# Fitting a minibinder to a Clostridium DUF5050 protein

The surface this binder covers is built largely from β-strands and the loops between them, with aromatic and aliphatic side chains lying among charged ones. It belongs to a DUF5050 domain-containing protein from Clostridium, possibly a single domain of it, and the binder is a 65-residue miniprotein. Nothing here comes from an assay: the structures and all effects on binding are a model's predictions.

Target sequence: MKVDGTQKQKLSNFSVNSFVPYSGQILAFNSSDNNNLYSIDLKDLSTKRLEVMNGEDMKIFNGTIYFINVTNNRHLSKMTVDLATPKVSFNDFSDYEVNE

Starting binder: ERPLIIFETEDGEIYEFDLGDFKMVLDEDNGRYYVVDKNGKVILSFHEYSLLTLEDIKKAVEKEQ

Computed backbone of the complex, before any changes:
């Protein structure tokens, strides 16, 4: 199969709005896929969609992952990720919205 | 030389995420950072942008107590 050299995959194929290191991997909200939660395994560079959601601005504080839950009125939320199962759970802070 | 991503905790502890063999490259024309492996493959890209602050998190956590 022959392709023009200009058809190489471009540098913007995996755009994220935010990411954090987690358990030897990277967790990211993938802007190229509707800000769904993904993991990137740094050993083999595989990626995996972990959860259907709409998140922004991921941070780690004291070992807990926090983010803006766009799906639920941009409430501040915290998240627990179990990469082995895998499983994602999150809880919104009901009194706290993060808006521009 | 080595790109590091720095995270700070409430206790003032600093996490440095060592990218190892990955490199971070800035495309100055569009202000976008790219993280690439040793073969030049893009793993992810991003713009610097952050709205949520550590203070926001601290306030929310304190109210939950």
């Amino acid at each position: 199969m022959k392709v023009d050299g200009t058809q190489k995959q471009k540098l913007s194929n995996f755009s994220v709005n935010s990411f954090v290191p987690y358990s030897g991997q990277i967790l990211a909200f993938n802007s190229s896929d509707n800000n769904n939660l993904y993991s990137i395994d740094l050993k083999d560079l595989s990626t995996k969609r972990l959860e259907v959601m709409n998140g922004e601005d991921m941070k780690i504080f004291n070992g807990t992952i926090y983010f803006i839950n766009v799906t639920n009125n941009r409430h501040l939320s915290k998240m627990t990720v179990d990469l082995a199962t895998p499983k994602v759970s999150f809880n919104d802070f009901s009194d706290y919205e993060v808006n521009e | 030389e080595r790109p590091l991503i720095i995270f700070e905790t409430e206790d003032g502890e600093i996490y440095e995420f060592d990218l190892g063999d990955f490199k971070m490259v800035l495309d100055e024309d569009n202000g976008r950072y790219y993280v690439v492996d040793k073969n030049g493959k893009v793993i992810l890209s991003f713009h610097e942008y952050s709205l949520l602050t550590l203070e926001d998190i601290k306030k929310a956590v304190e109210k939950e107590q």

Every substitution is in the binder. Each mutant is made from the running best and compared with it.

## Mutant 1

Binder Leu4, in the first strand, has no steady target contact, and loop residue Tyr49 only grazes target Asp57 and Glu100. What do L4F and Y49K do together?

The mutant comes out ahead in the prediction and becomes the running best. Phe4 makes no steady contact and Lys49 merely brushes Asp57, while binder Phe46 gains packing on target Val16. Lysine may suit the acidic neighborhood, but neither substitution can be credited separately.

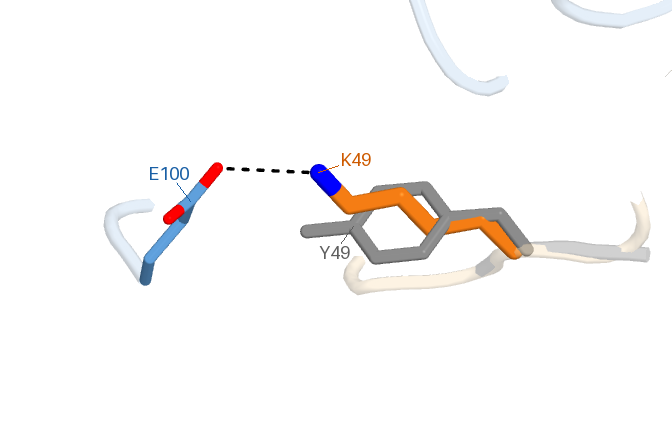
Y49K beside target Glu100, with the old side chain gray, the new one orange and target residues blue. These views use one predicted model apiece and draw its polar contacts as dashes; the discussion ignores those that don't recur across predictions.

## Mutant 2

Binder Val42 skims target Leu11. Leu51 hydrogen-bonds through its backbone to target Asp57 and packs on Glu100, and helix residue Val61 rests on target Tyr66. How does the combination V42I, L51K and V61E fare?

Predicted affinity falls, and the running best stays. The model cannot place this mutant with confidence, so there are no new contacts to read and no way to single out a cause.

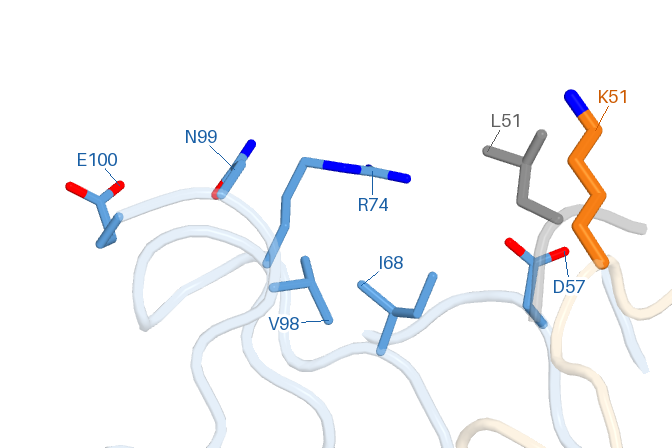
L51K with target Asp57, Arg74 and Glu100.

## Mutant 3

From a binder loop, Phe22 lies against target Leu42 and Leu45. What happens when F22N replaces the ring with a small polar amide?

The substitution is predicted to strengthen binding and is carried forward. Asn22 has no steady contact, but the binder shifts, with its Phe7 settling against target Phe19, Pro21 and Ile26 as some other packing is lost. The old ring may have held the binder in a less favorable position.

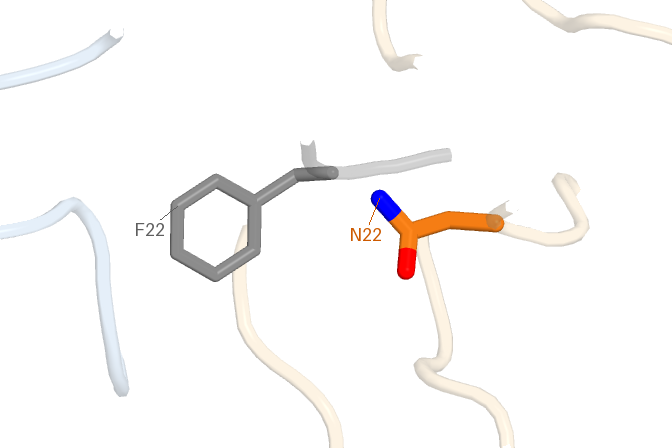
F22N, with no target residue close enough to draw.

## Mutant 4

Thr9, in the binder's first strand, touches target Pro21, and helix residue Ile57 packs against target Lys59, Phe61 and Tyr66. What follows from T9E with I57N?

Predicted affinity falls steeply, and no reliable pose emerges. Both substitutions put more polar groups against nonpolar surface, where shedding water is probably costly, though their shares cannot be separated.

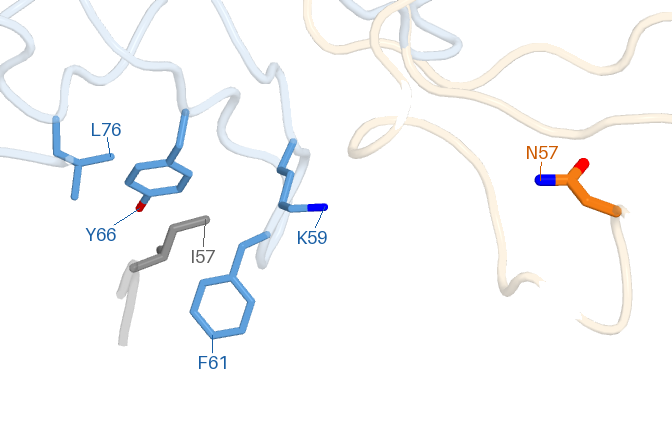
I57N with target Lys59, Phe61, Tyr66 and Leu76.

## Mutant 5

Binder Ser45, in the fifth strand, pairs backbone to backbone with target Phe14 and Val16 and hydrogen-bonds to Ser15. Nearby His47 lightly touches target Val16 and Asn17. How do S45H and H47I compare with the running best?

They come out far behind in the prediction, without a dependable pose. A bulky histidine might crowd the backbone pairing that serine allows, but the isoleucine could also be responsible.

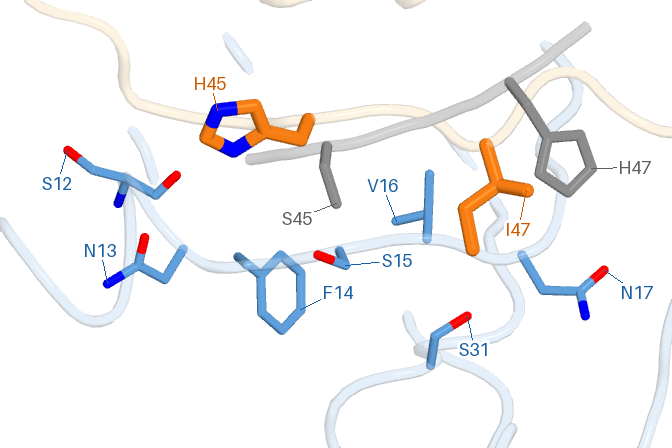
S45H and H47I along target Phe14, Ser15, Val16 and Asn17.

## Mutant 6

Binder loop residues Pro3 and Glu48 and strand residue Gly31 all lack steady target contacts. What is the effect of P3I, G31D and E48M?

Predicted affinity rises, making this the running best. The new side chains are likewise out of steady contact, although binder Val42 gains backbone pairing with target Asn13. Any benefit appears indirect, and the contacts do not reveal its source.

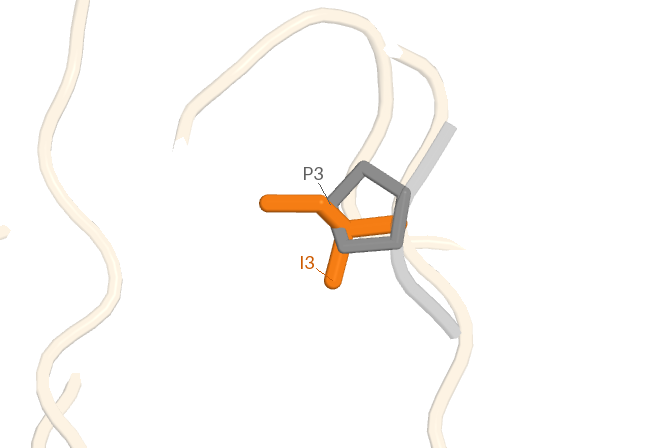
P3I, with no target residue within drawing range.

## Mutant 7

Binder Asp18 just reaches target Leu45, Lys49 brushes target Asp57, and Glu64, past the helix, packs on target Phe93. Where do D18M, K49M and E64K leave the design?

Far behind in the prediction. None of the new residues holds a steady contact, and the binder moves, taking its Ile5, Phe7 and Thr9 off target Phe19 and Pro21. Repulsion between Lys64 and target Lys78, which forms a salt bridge with Glu64 in the starting design, may contribute.

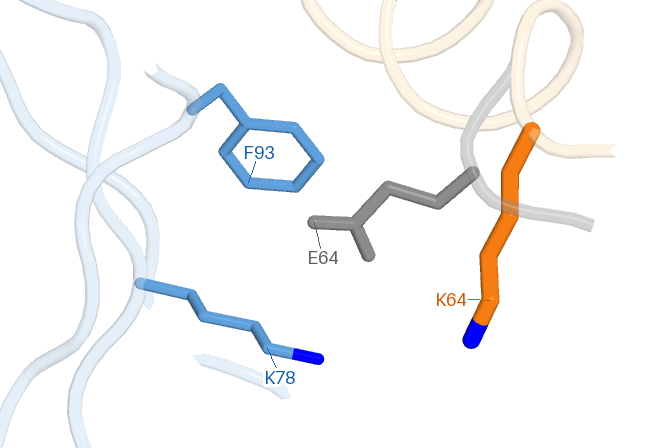
E64K with target Lys78 and Phe93.

## Mutant 8

Binder His47 now packs on target Asn17 and hydrogen-bonds to its backbone. Loop residue Leu52 sits in a pocket of target Tyr66, Phe67, Ile68 and Leu76, its backbone bonded to Asp57 and Lys59, while binder Thr53 grazes Lys59. What do H47P, L52F and T53S bring?

The set is predicted to weaken binding and is dropped. Phe52 keeps the pocket contacts and reaches target Val98, but Pro47 loses the hydrogen bond and Ser53 has no steady contact. Binder Thr9 and Glu10 also lose contacts, so the broader packing in the pocket may not repay the losses outside it.

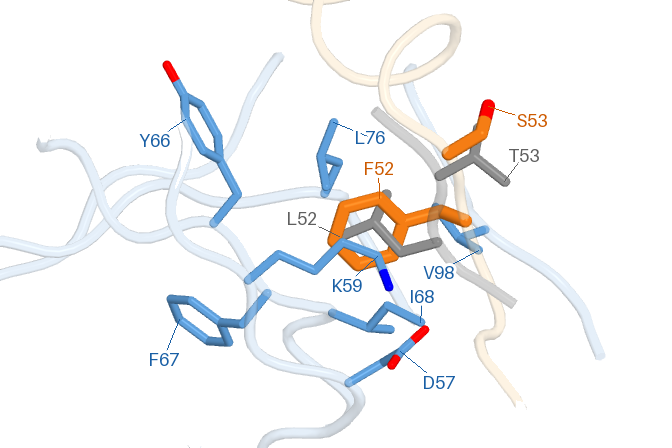
L52F and T53S with target Lys59, Tyr66, Phe67, Ile68 and Leu76.

## Mutant 9

Binder loop residue Asp29 has no steady partner on the target, while Leu52 occupies the pocket. How does D29E paired with L52Y perform?

Predicted affinity drops sharply. Glu29 makes no steady contact, and Tyr52 is out of the pocket, only grazing target Lys59. Binder Leu51 also lets go of target Asp57 and Glu100, which suggests that the loop seats poorly in this sequence.

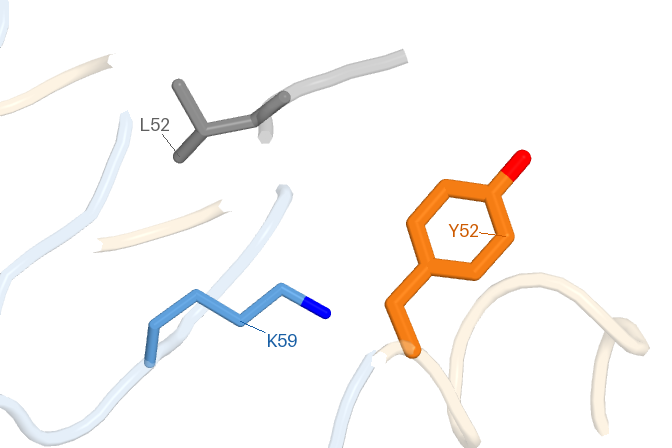
L52Y with target Lys59.

## Mutant 10

Arg32, in the binder's fourth strand, hydrogen-bonds to target Ser15 and the backbone of Val16. Binder Leu51 holds target Asp57 through its backbone and leans on Glu100. What comes of R32L and L51M?

The pair is predicted to weaken binding greatly, and its pose is uncertain. Leucine cannot supply arginine's side-chain hydrogen bonds, a plausible cost, although methionine's part is unknown.

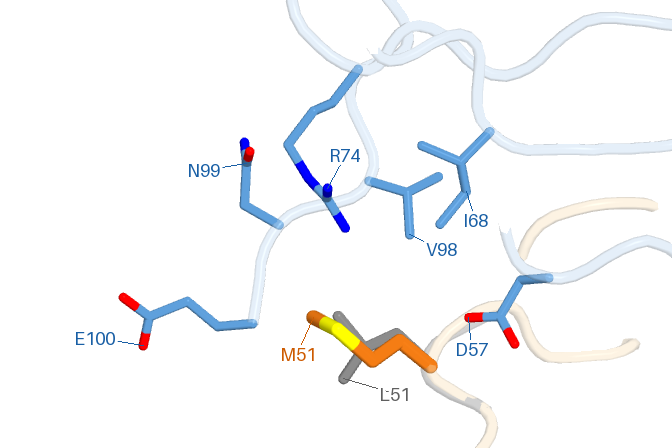
L51M with target Asp57, Arg74 and Glu100.

## Mutant 11

Tyr15, in the binder's second strand, packs on target Pro21, Tyr22, Gly24 and Leu42 and hydrogen-bonds to the backbone of Ser23 and Gly24. Binder Ile43 pairs with the backbone of target Asn13 and Phe14, and Leu52 is in its pocket. What is predicted for Y15V, I43V and L52Y?

This mutant lands far behind in the prediction, with no trustworthy placement. Valine has neither the reach nor the hydroxyl of Tyr15, which could matter, but the other substitutions cloud the explanation.

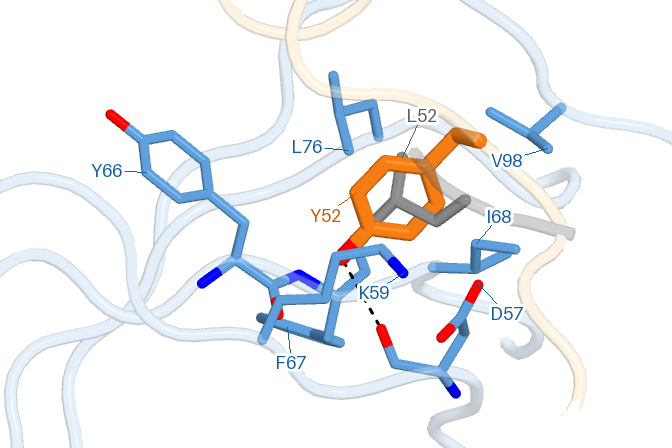
L52Y with target Tyr66, Phe67, Ile68 and Leu76.

## Mutant 12

Binder Ile5 packs on target Phe19, Ile43 pairs with the backbone of target Asn13 and Phe14, and helix residue Lys58 lies on target Phe61. How do I5M, I43R and K58A change things?

Predicted affinity falls. In a shifted pose, Met5 meets target Leu11, Arg43 packs on target Leu45 without the backbone pairing, and Ala58 makes no steady contact. Binder Glu10 gains a salt bridge to target Lys59, apparently too little to offset the losses.

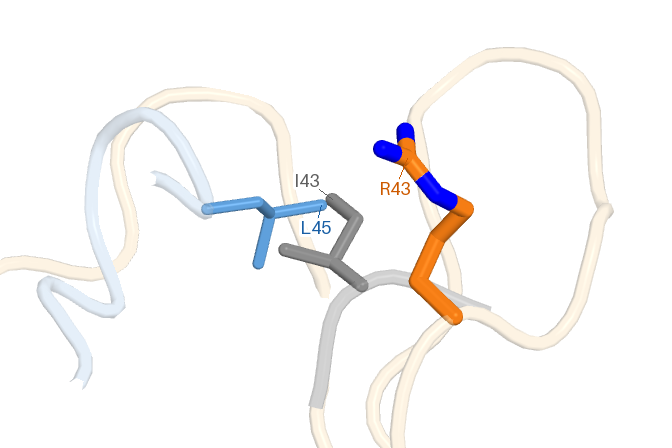
I43R with target Leu45.

## Mutant 13

Binder Leu52 still packs among target Tyr66, Phe67, Ile68 and Leu76. What does L52Y do by itself?

It is predicted to weaken binding by a wide margin. Tyr52 fills the pocket and hydrogen-bonds to the backbone of target Asp57, Tyr66 and Phe67, yet binder Thr9, Glu10 and Asp56 lose contacts with target Pro21, Ile60 and Tyr96, respectively. In this background, fitting the larger ring may disturb the rest of the interface.

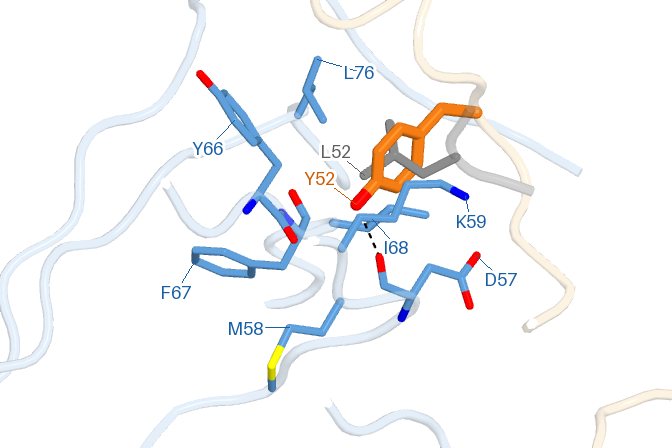
L52Y with target Asp57, Lys59, Tyr66, Phe67 and Leu76.

## Mutant 14

Binder Asp29 is free of steady contacts, Leu51 touches target Asp57 and Glu100, and Leu52 holds the pocket. What results from combining D29E, L51K and L52Y?

The mutant comes out ahead in the prediction and takes over as the running best. Lys51 forms a salt bridge with target Glu56, despite the like charge of target Arg74 nearby. Tyr52 sits in the pocket, hydrogen-bonded to the target backbone, and Glu29 remains out of contact. The pose shifts, bringing binder Ile3 onto target Phe14, Ile40 and Leu45.

Only L51K separates this sequence from mutant 9, so lysine makes the difference here, perhaps by steadying the loop around the tyrosine. Its presence in mutant 2 shows that it is no guarantee in other company.

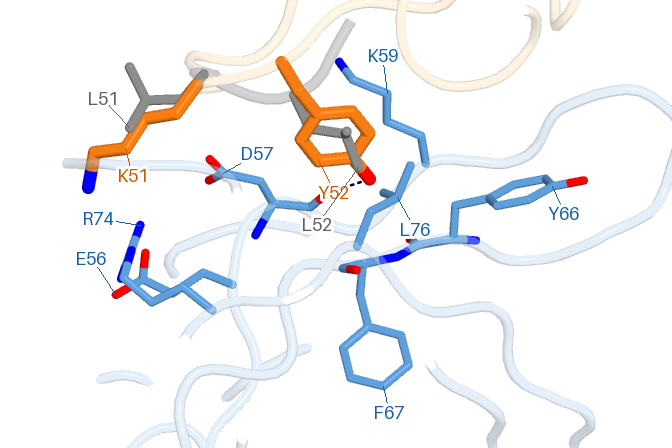
L51K and L52Y with target Glu56, Asp57, Tyr66, Phe67 and Arg74.

## Mutant 15

In the current pose, Ile6 of the binder's first strand pairs with the backbone of target Phe14 and Val16 and packs on Asn13 and Ser15. Binder Glu28 touches target Ile60 and hydrogen-bonds to the backbone of Asn62 and Gly63. What about I6L with E28L?

There is a large fall in predicted affinity. The binder slides, Leu6 meets target Lys10, and the strand pairing disappears. Leu28 packs on target Lys59, Ile60 and Phe61 but gives up the hydrogen bonds. Leucine's weaker preference for strands and its lack of a polar tip could each play a part.

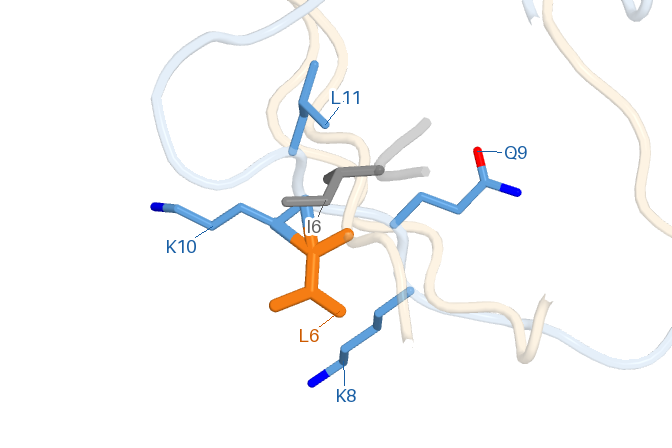
I6L with target Lys8, Gln9, Lys10 and Leu11.

## Mutant 16

Met24, in the binder's third strand, packs on target Phe19, and helix residue Val61 contacts target Tyr66 and Phe93. How do M24V and V61E fare?

Predicted affinity rises, and both are kept. Val24 touches target Pro21 as well as Phe19. Glu61 retains the aromatic packing while adding a hydrogen bond to Tyr66 and a salt bridge to target Lys78. Either substitution could account for the gain, and since V61E also appears in mutant 2, any benefit from it probably depends on context.

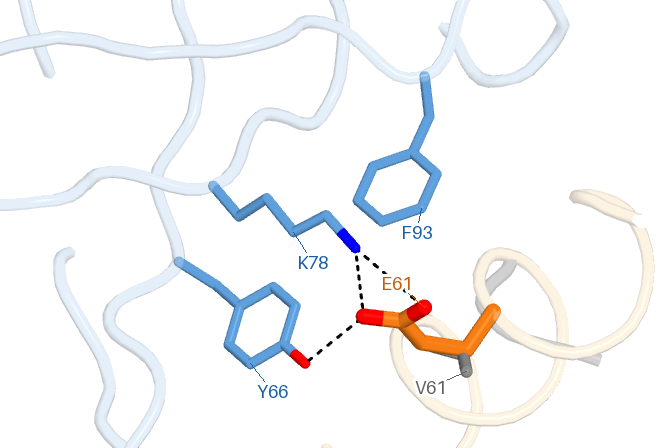
V61E with target Tyr66, Lys78 and Phe93.

## Mutant 17

Binder Glu16 has no steady contact, Phe46 skims target Phe19, and Lys51 forms its salt bridge with target Glu56. What do E16T, F46Y and K51R do?

They come out far behind in the prediction. Thr16 stays out of contact, Tyr46 packs on Phe19, and Arg51 bridges to both Glu56 and Asp57, still close to target Arg74. However, binder Phe4 loses its pairing with target Phe14, and Ile5 leaves target Val16 and Phe19. Disruption of the first strand may outweigh the local gains.

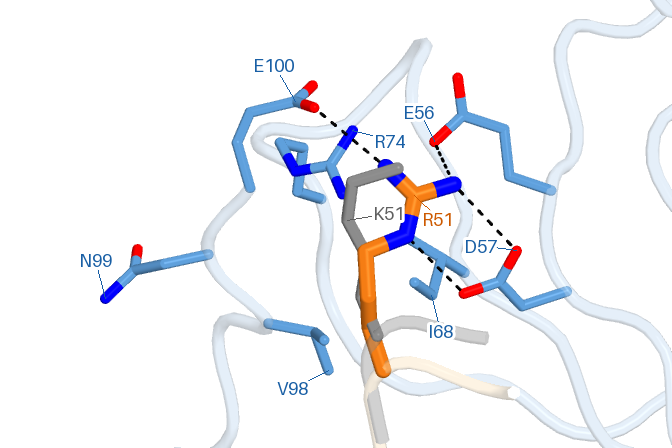
K51R with target Glu56, Asp57, Arg74 and Glu100.

## What this target wants

The overall best is mutant 16, which accumulates the substitutions of mutants 1, 3, 6, 14 and 16. It comes out far ahead of the starting design in the prediction, with a confidently modelled interface.

Final binder: ERIFIIFETEDGEIYEFDLGDNKVVLDEENDRYYVVDKNGKVILSFHMKSKYTLEDIKKAEEKEQ

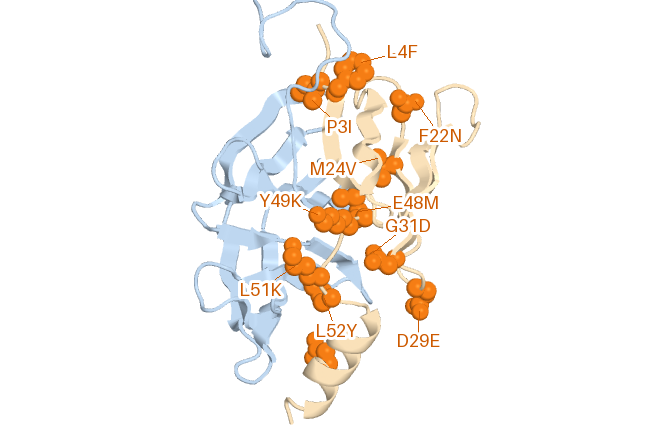
The final complex, with the target pale blue, the binder pale orange and side chains that differ from the start as orange spheres.

The predictions favor a binder strand paired with target Phe14 and Val16, a role that passes from the fifth strand to Phe4 and Ile6 of the first. Beside it, they favor hydrophobic cover: binder Ile5, Phe7, Phe17, Val24, Tyr33 and Met48 surround target Phe19, Val24 and Leu26 meet target Pro21, and Leu19 meets target Ile26 and Ile40.

In the binder's loop, the favored pairing is Lys51, facing target Glu56, with Tyr52 in the pocket by target Phe67, Ile68 and Leu76. Along the helix, nonpolar Leu54, Ile57 and Ala60 cover the target's aromatic Phe61, Tyr66, Phe93 and Tyr96. Acidic side chains suit the polar partners around these patches: binder Asp31 at target Lys59, Glu61 at target Lys78, and Glu28 at the backbone of target Asn62 and Gly63.

The predictions disfavor Tyr52 without Lys51. They also caution against a polar residue at binder position 57, a positive charge at 64 and changes that unseat the paired strand, though those lessons come from combined substitutions. Above all, they favor keeping the whole interface seated, since richer contacts at one position repeatedly come with losses elsewhere.